# Designing a minibinder against a BRA-2-like lectin

The target is the BRA-2-like lectin of Percomorphaceae.

Target sequence: MTDELILIKENKTWEDALDHCRGHHHDLVTITNMDDQKRVQEEAKEASTGYVWMGLSYACTLDLWFWVSDEVVSYQNWALGGAMDDCDMSGAMETGGNHQWFKRNDAEKFNFICSKKKISHSP

Starting binder sequence: NNESPEELRIRQRKMKKELSNMIRLLKIFVDKGLASPDFLQELVKIIDAMMKDAEEAGALEDEEELKALYEEYKQRVAQIVKENQ

Predicted starting complex, target first:
Amino acid sequence: MTDELILIKENKTWEDALDHCRGHHHDLVTITNMDDQKRVQEEAKEASTGYVWMGLSYACTLDLWFWVSDEVVSYQNWALGGAMDDCDMSGAMETGGNHQWFKRNDAEKFNFICSKKKISHSP
Amino acid sequence: NNESPEELRIRQRKMKKELSNMIRLLKIFVDKGLASPDFLQELVKIIDAMMKDAEEAGALEDEEELKALYEEYKQRVAQIVKENQ
């Protein structure tokens, strides 16, 4: 089952985008498989910025990328030859082209996608 | 110190983000069983030092939920270590 995706056409830093999602909907979007990727990239096509923020963050001290939803990063769609890892980086999706993931500075302002959990019959 | 109020806020936000990331990673490792007791102990030492630095910089005002989350998982690590001795 998939969460409801909501594109927010406001230009915010990664931290402000996260705060917005958590204050209004749920969380910045997580992508754990190809079906997630396809759903999120369809939403990203409607963005007004060249990238959209995702819930992908870099833990500089451990040199690890992780989802703020507490999901393990296993499925990946990083663009080849992207920016080097840096302590101020978060993950963004290109809104055109192949909709690959790029490491972007947290201070850049982009549209973003929140994920709102649908009501389900979870155990 | 020549740090402006805005430079201080930026440094505080960066410290808080990294600390939050580390605490959430600790949570993931504990909840999913993805790390050895020795690794978890080392991670707690690192986070303790980061907590001290962030407190001294004034970066943890109004972060009672983050502090509580960390204390919960710090206790869980201590129990894991005890059970594996």

All structures and effects described here come from computation, not from experiment.

## The periphery and the nonpolar patch

Step 1 changes isoleucine 46 to tyrosine in the binder's second helix, and predicted affinity decreases. Isoleucine only grazes target Thr61, whereas tyrosine rests against it. However, binder Arg13 loses its salt bridge to target Asp16, and binder Glu18 its packing against target Cys60, so the ring may disturb the fit elsewhere. The parent sequence, meaning the best design so far, stays unchanged.

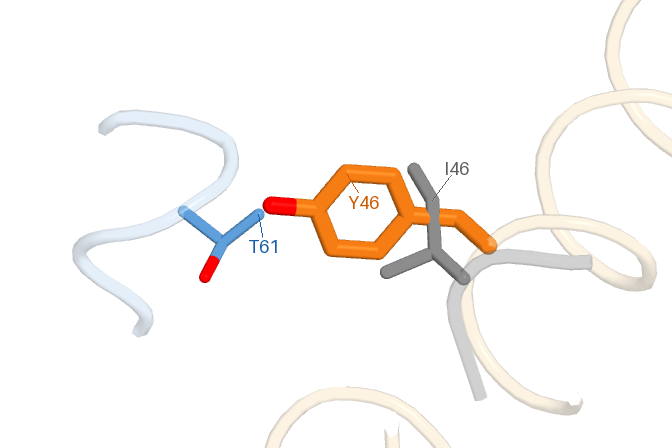
Isoleucine 46 to tyrosine beside target Thr61, with the old side chain gray, the new one orange and target residues blue. Each close-up shows one of several predicted models, with close polar atoms joined by dashes; only those that persist from model to model count as bonds in the text.

Step 2, aspartate 31 to asparagine in the first helix, is superior by the score and enters the parent sequence. Neither residue contacts the target steadily, but binder Lys32 trades packing against target Val72 for a salt bridge to Glu71. Removing a negative charge near this acidic stretch may be what helps.

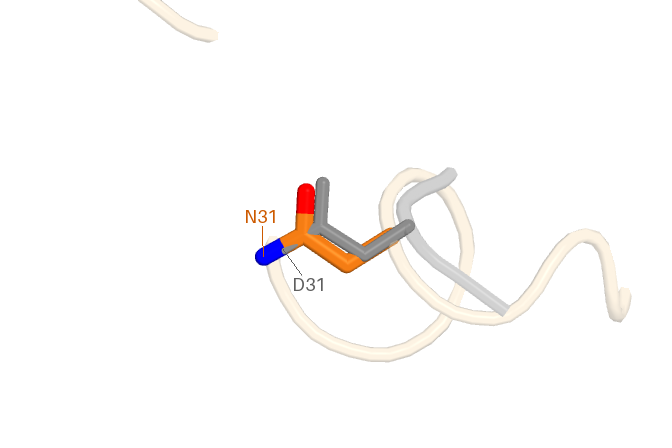
Aspartate 31 to asparagine, with no target residue near enough to draw.

In step 3, leucine 25 to methionine in the first helix is predicted to weaken binding greatly. Leucine lies against target Ala59, Leu64 and Phe66; methionine exchanges Ala59 for Leu62. Binder Lys17, Ile28 and Lys32 also lose contacts, suggesting that the longer, more flexible chain seats the helix less well.

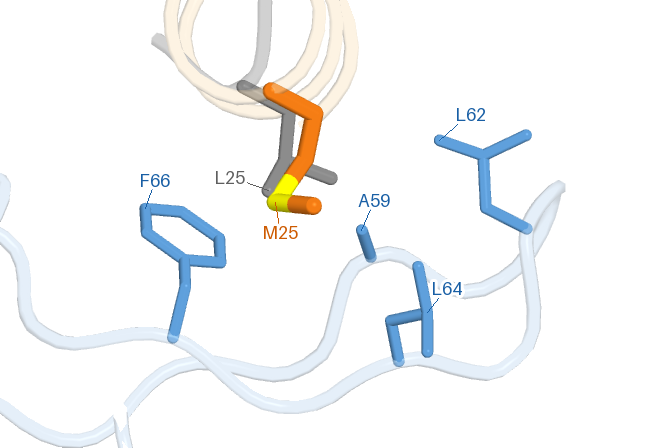
Leucine 25 to methionine among target Ala59, Leu62, Leu64 and Phe66.

## The aspartate cluster

Step 4 converts lysine 17 to arginine, again in the first helix, and predicted affinity increases. Arginine keeps the salt bridge to target Asp106 and the hydrogen bond to the Met89 backbone. It gives up target Trp14 and Ser90 but adds a salt bridge to Asp88 and hydrogen bonds to Ser57 and the backbones of Tyr58 and Cys87. Its broad guanidinium group probably reaches more acceptors than lysine's amine can. Binder Lys14 meanwhile moves its salt bridge from target Asp88 to Asp86. The edit is kept.

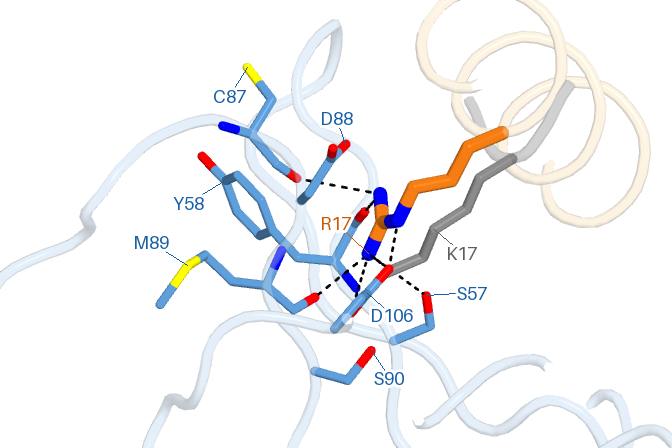
Lysine 17 to arginine with target Ser57, Tyr58, Cys87, Asp88, Met89 and Asp106.

Step 5, lysine 14 to isoleucine one helical turn away, is inferior by the score. Lysine pairs with target Asp86 and leans on Asp88, while isoleucine, with no charge to offer these carboxylates, finds no lasting partner.

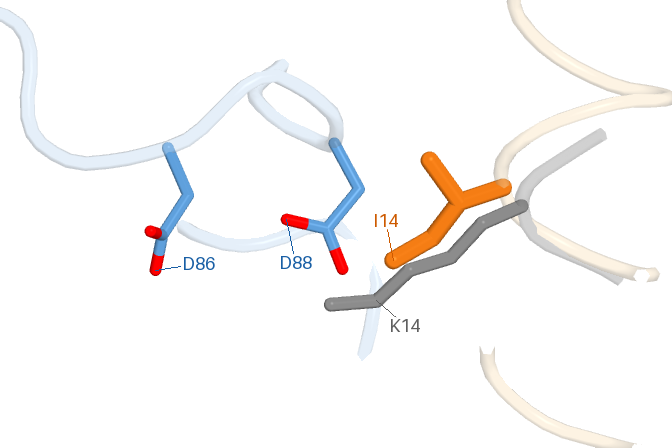
Lysine 14 to isoleucine near target Asp86 and Asp88.

Step 6 changes neighboring arginine 13 to tyrosine, and the result is expected to be a stronger binder. A hydrogen bond to target Asp106 replaces a salt bridge to Asp88, and binder Phe29 now meets target Leu62. A well-placed neutral donor apparently serves better here than another positive charge. This design becomes the parent sequence.

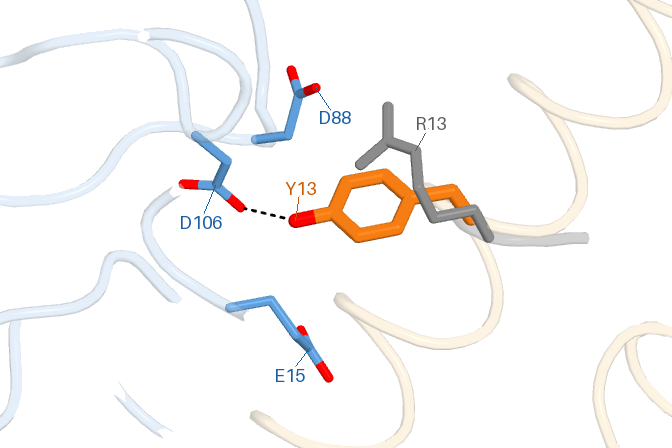
Arginine 13 to tyrosine near target Glu15, Asp88 and Asp106.

With tyrosine 13 to aspartate in step 7, predicted affinity decreases sharply. The hydrogen bond to target Asp106 disappears, and binder Arg17, Asn21 and Phe29 also lose contacts. Aspartate is short, and its charge is probably unwelcome on this acidic surface.

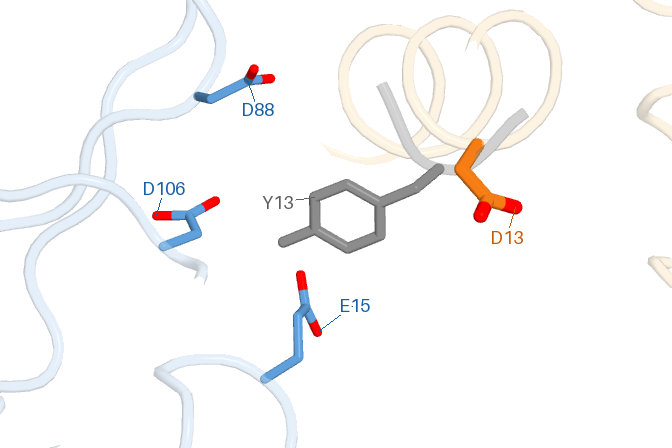
Tyrosine 13 to aspartate near target Glu15, Asp88 and Asp106.

Step 8, tyrosine 13 to glutamine, is far inferior by the score. Glutamine does not hold target Asp106, and binder Phe29 leaves target Leu62, although binder Lys14 gains a salt bridge to target Asp88. Since a neutral replacement also does poorly, tyrosine's reach and rigidity seem to matter.

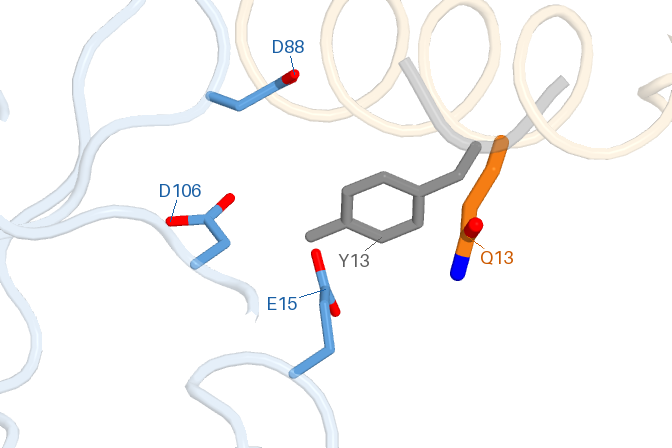
Tyrosine 13 to glutamine near target Glu15, Asp88 and Asp106.

## Around target Phe66 and Asp70

Step 9 changes isoleucine 28 to leucine in the first helix, and predicted affinity is essentially unchanged. Packing shifts from target Phe66 and Asp70 to Asp70 and Glu71, apparently an even trade. The parent sequence retains isoleucine.

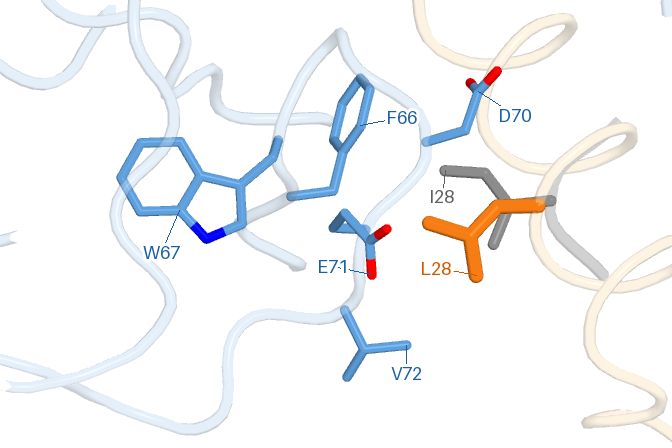
Isoleucine 28 to leucine beside target Phe66, Asp70 and Glu71.

Step 10, leucine 25 to tyrosine, is expected to give a much weaker binder. Leucine fits against target Ala59 and Phe66, but the tyrosine variant cannot be placed reliably on the target. Its contacts are therefore unknown, though the bulky, polar ring may simply lack room.

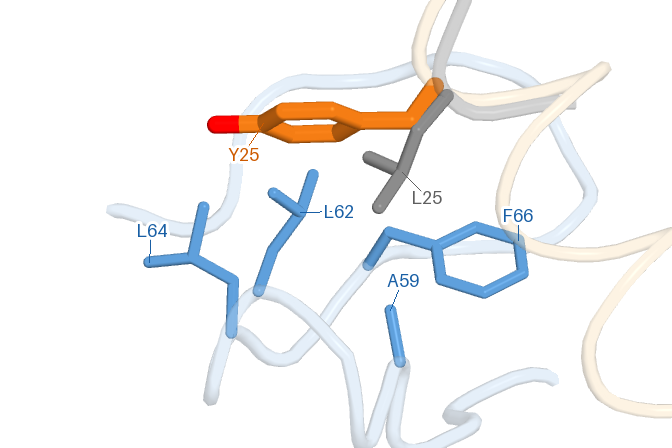
Leucine 25 to tyrosine with target Ala59, Leu62, Leu64 and Phe66.

In step 11, leucine 25 to phenylalanine is far inferior by the score. The ring keeps target Ala59 and Phe66 and adds Leu62 and Leu64. Yet binder Asn21 loses its hydrogen bond to target Ser57, and binder Lys27 and Ile28 lose packing. As with methionine and tyrosine, a mismatch in shape is the likely cause: extra local contact can come at the neighbors' expense.

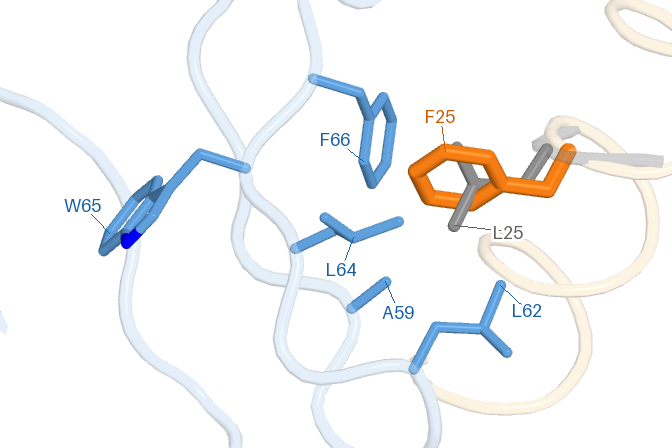
Leucine 25 to phenylalanine among target Ala59, Leu62, Leu64 and Phe66.

Step 12, isoleucine 28 to histidine, is predicted to weaken binding substantially. Histidine leaves target Phe66 and forms a hydrogen bond to the Asp70 backbone. Despite some gains nearby, binder Lys27 loses its salt bridge to target Asp70, and binder Leu25 slips off target Ala59. Leucine at position 28 also leaves Phe66, without penalty, so these wider changes or histidine's polarity are the likelier explanation.

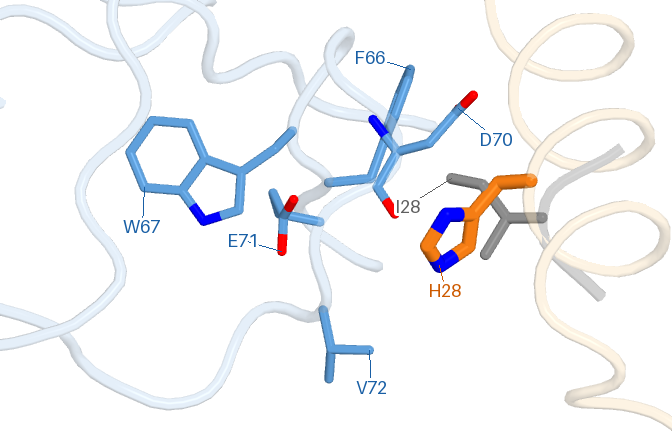
Isoleucine 28 to histidine beside target Phe66, Asp70 and Glu71.

## The polar contacts and their surroundings

Step 13 changes lysine 14 to histidine, and predicted affinity decreases. Histidine touches target Asp88 and forms a hydrogen bond with it, but the salt bridge to Asp86 is gone. A mostly neutral ring seems an incomplete substitute for a positive charge.

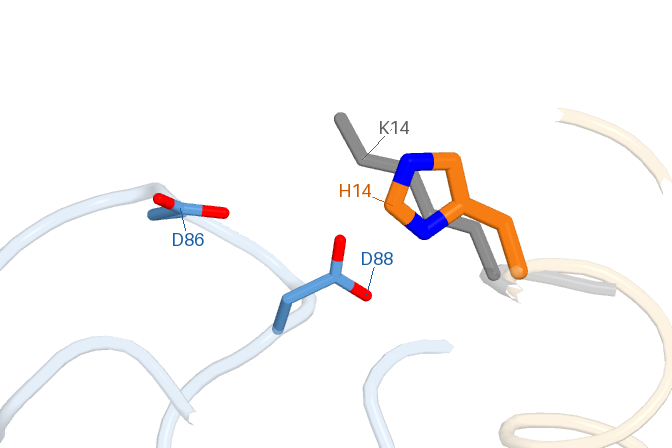
Lysine 14 to histidine near target Asp86 and Asp88.

Step 14, asparagine 21 to tyrosine in the middle of the first helix, is expected to produce a far weaker binder. Asparagine makes hydrogen bonds to target Ser57 and the Tyr58 backbone while nestling against Ala59 and Phe66. No dependable binding arrangement emerges with tyrosine, which is plausibly too large for this close approach.

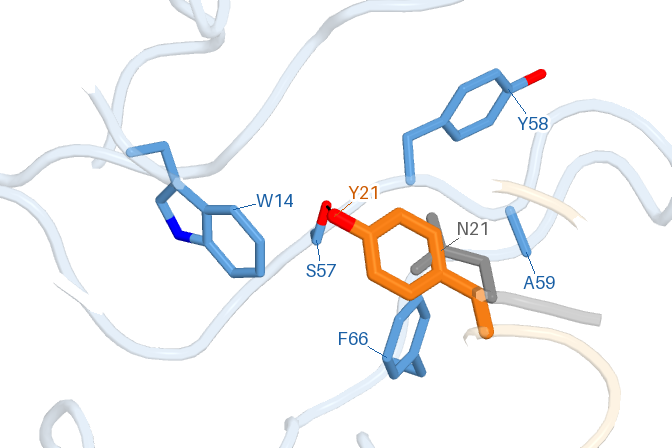
Asparagine 21 to tyrosine with target Ser57, Tyr58, Ala59 and Phe66.

In step 15, lysine 14 to glutamate is predicted to weaken binding. The salt bridge to target Asp86 gives way to a negative charge near Asp88, and binder Arg17 and Phe29 lose contacts. Isoleucine, histidine and glutamate all forfeit that bridge, pointing to positive charge as the useful feature at position 14.

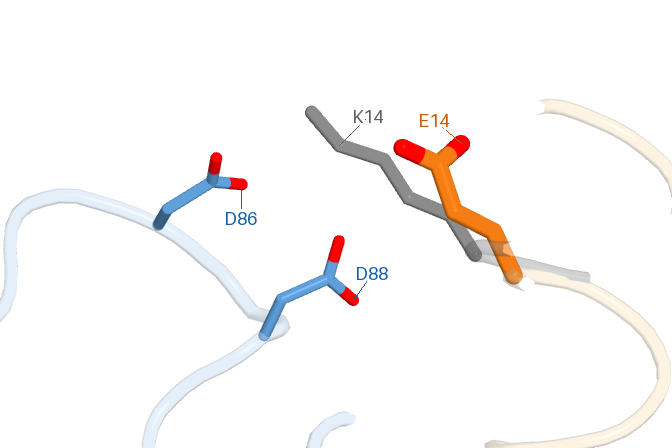
Lysine 14 to glutamate near target Asp86 and Asp88.

Step 16, leucine 69 to methionine in the binder's third helix, is about equal by the score. Neither side chain engages the target consistently, which fits the lack of effect. The edit is not carried forward.

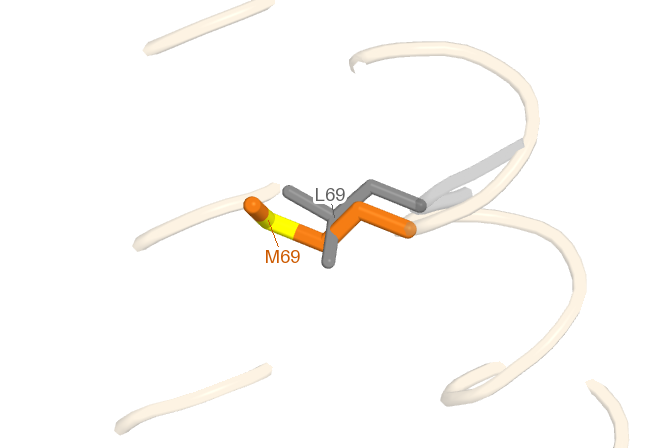
Leucine 69 to methionine, with no target residue near enough to draw.

Step 17 changes arginine 17 to serine, and predicted affinity decreases steeply. In the parent sequence, arginine pairs with target Asp106 and forms hydrogen bonds to Ser57, Ser90 and the backbones of Tyr58, Cys87 and Met89. Serine is presumably too short to span this network, and the variant's position on the target is uncertain.

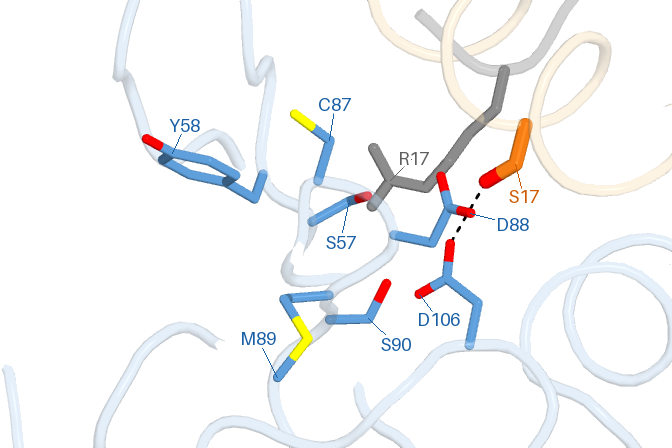
Arginine 17 to serine with target Ser57, Tyr58, Cys87, Met89, Ser90 and Asp106.

Step 18, arginine 17 to leucine, is greatly inferior by the score. Again there is no trustworthy model of the complex. Leucine is larger than serine, but its side chain can form neither hydrogen bonds nor salt bridges, suggesting that nonpolar bulk cannot replace arginine's network.

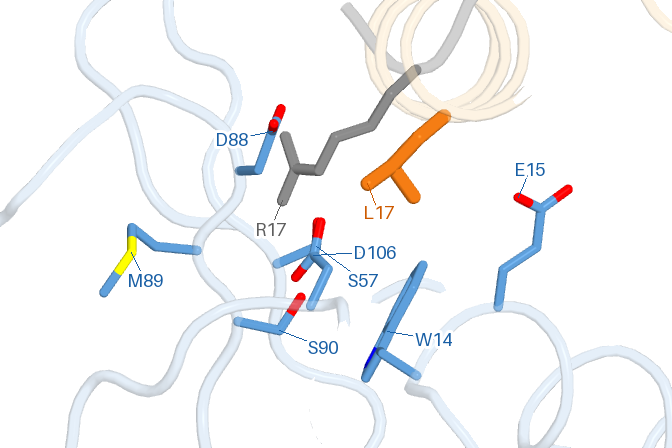
Arginine 17 to leucine with target Trp14, Ser57, Asp88, Met89, Ser90 and Asp106.

## The interface as a whole

The best design combines aspartate 31 to asparagine, lysine 17 to arginine and arginine 13 to tyrosine. It is far superior to the starting design by the score, and its interface is predicted with confidence.

Final binder sequence: NNESPEELRIRQYKMKRELSNMIRLLKIFVNKGLASPDFLQELVKIIDAMMKDAEEAGALEDEEELKALYEEYKQRVAQIVKENQ

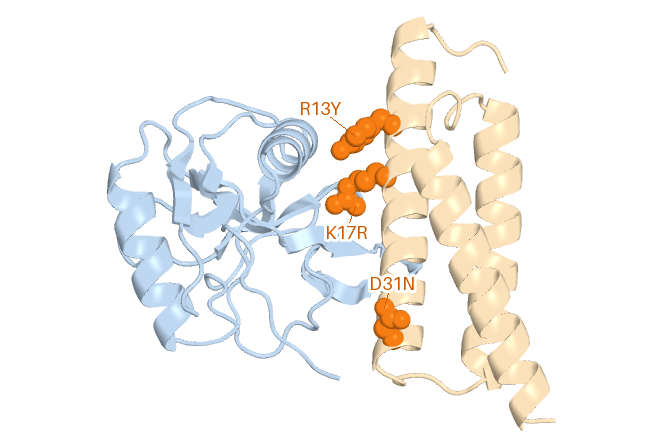
The final complex, with the target pale blue, the binder pale orange and side chains that differ from the start as orange spheres.

The predictions favor an interface carried by the binder's first helix. Toward the target's aspartate cluster, they favor arginine at position 17 for its hydrogen-bond network, tyrosine at 13 to reach target Asp106, and a positive lysine at 14 to pair with target Asp86. In the middle, they favor a compact, polar asparagine at 21 and leucine at 25, both fitted against target Ala59 and Phe66. Farther along, position 28 suits an aliphatic isoleucine or leucine, and position 31 prefers neutral asparagine to aspartate.

Other binder residues support the modelled interface but are untested by edits: Glu18, Met22 and Phe29 lie along target Cys60 to Leu62, while Arg24 and Lys27 pair with target Asp70.

The predictions argue against acidic residues at binder positions 13, 14 and 31, shorter replacements for Tyr13 or Arg17, tyrosine at 21, methionine or aromatic rings at 25, and histidine at 28.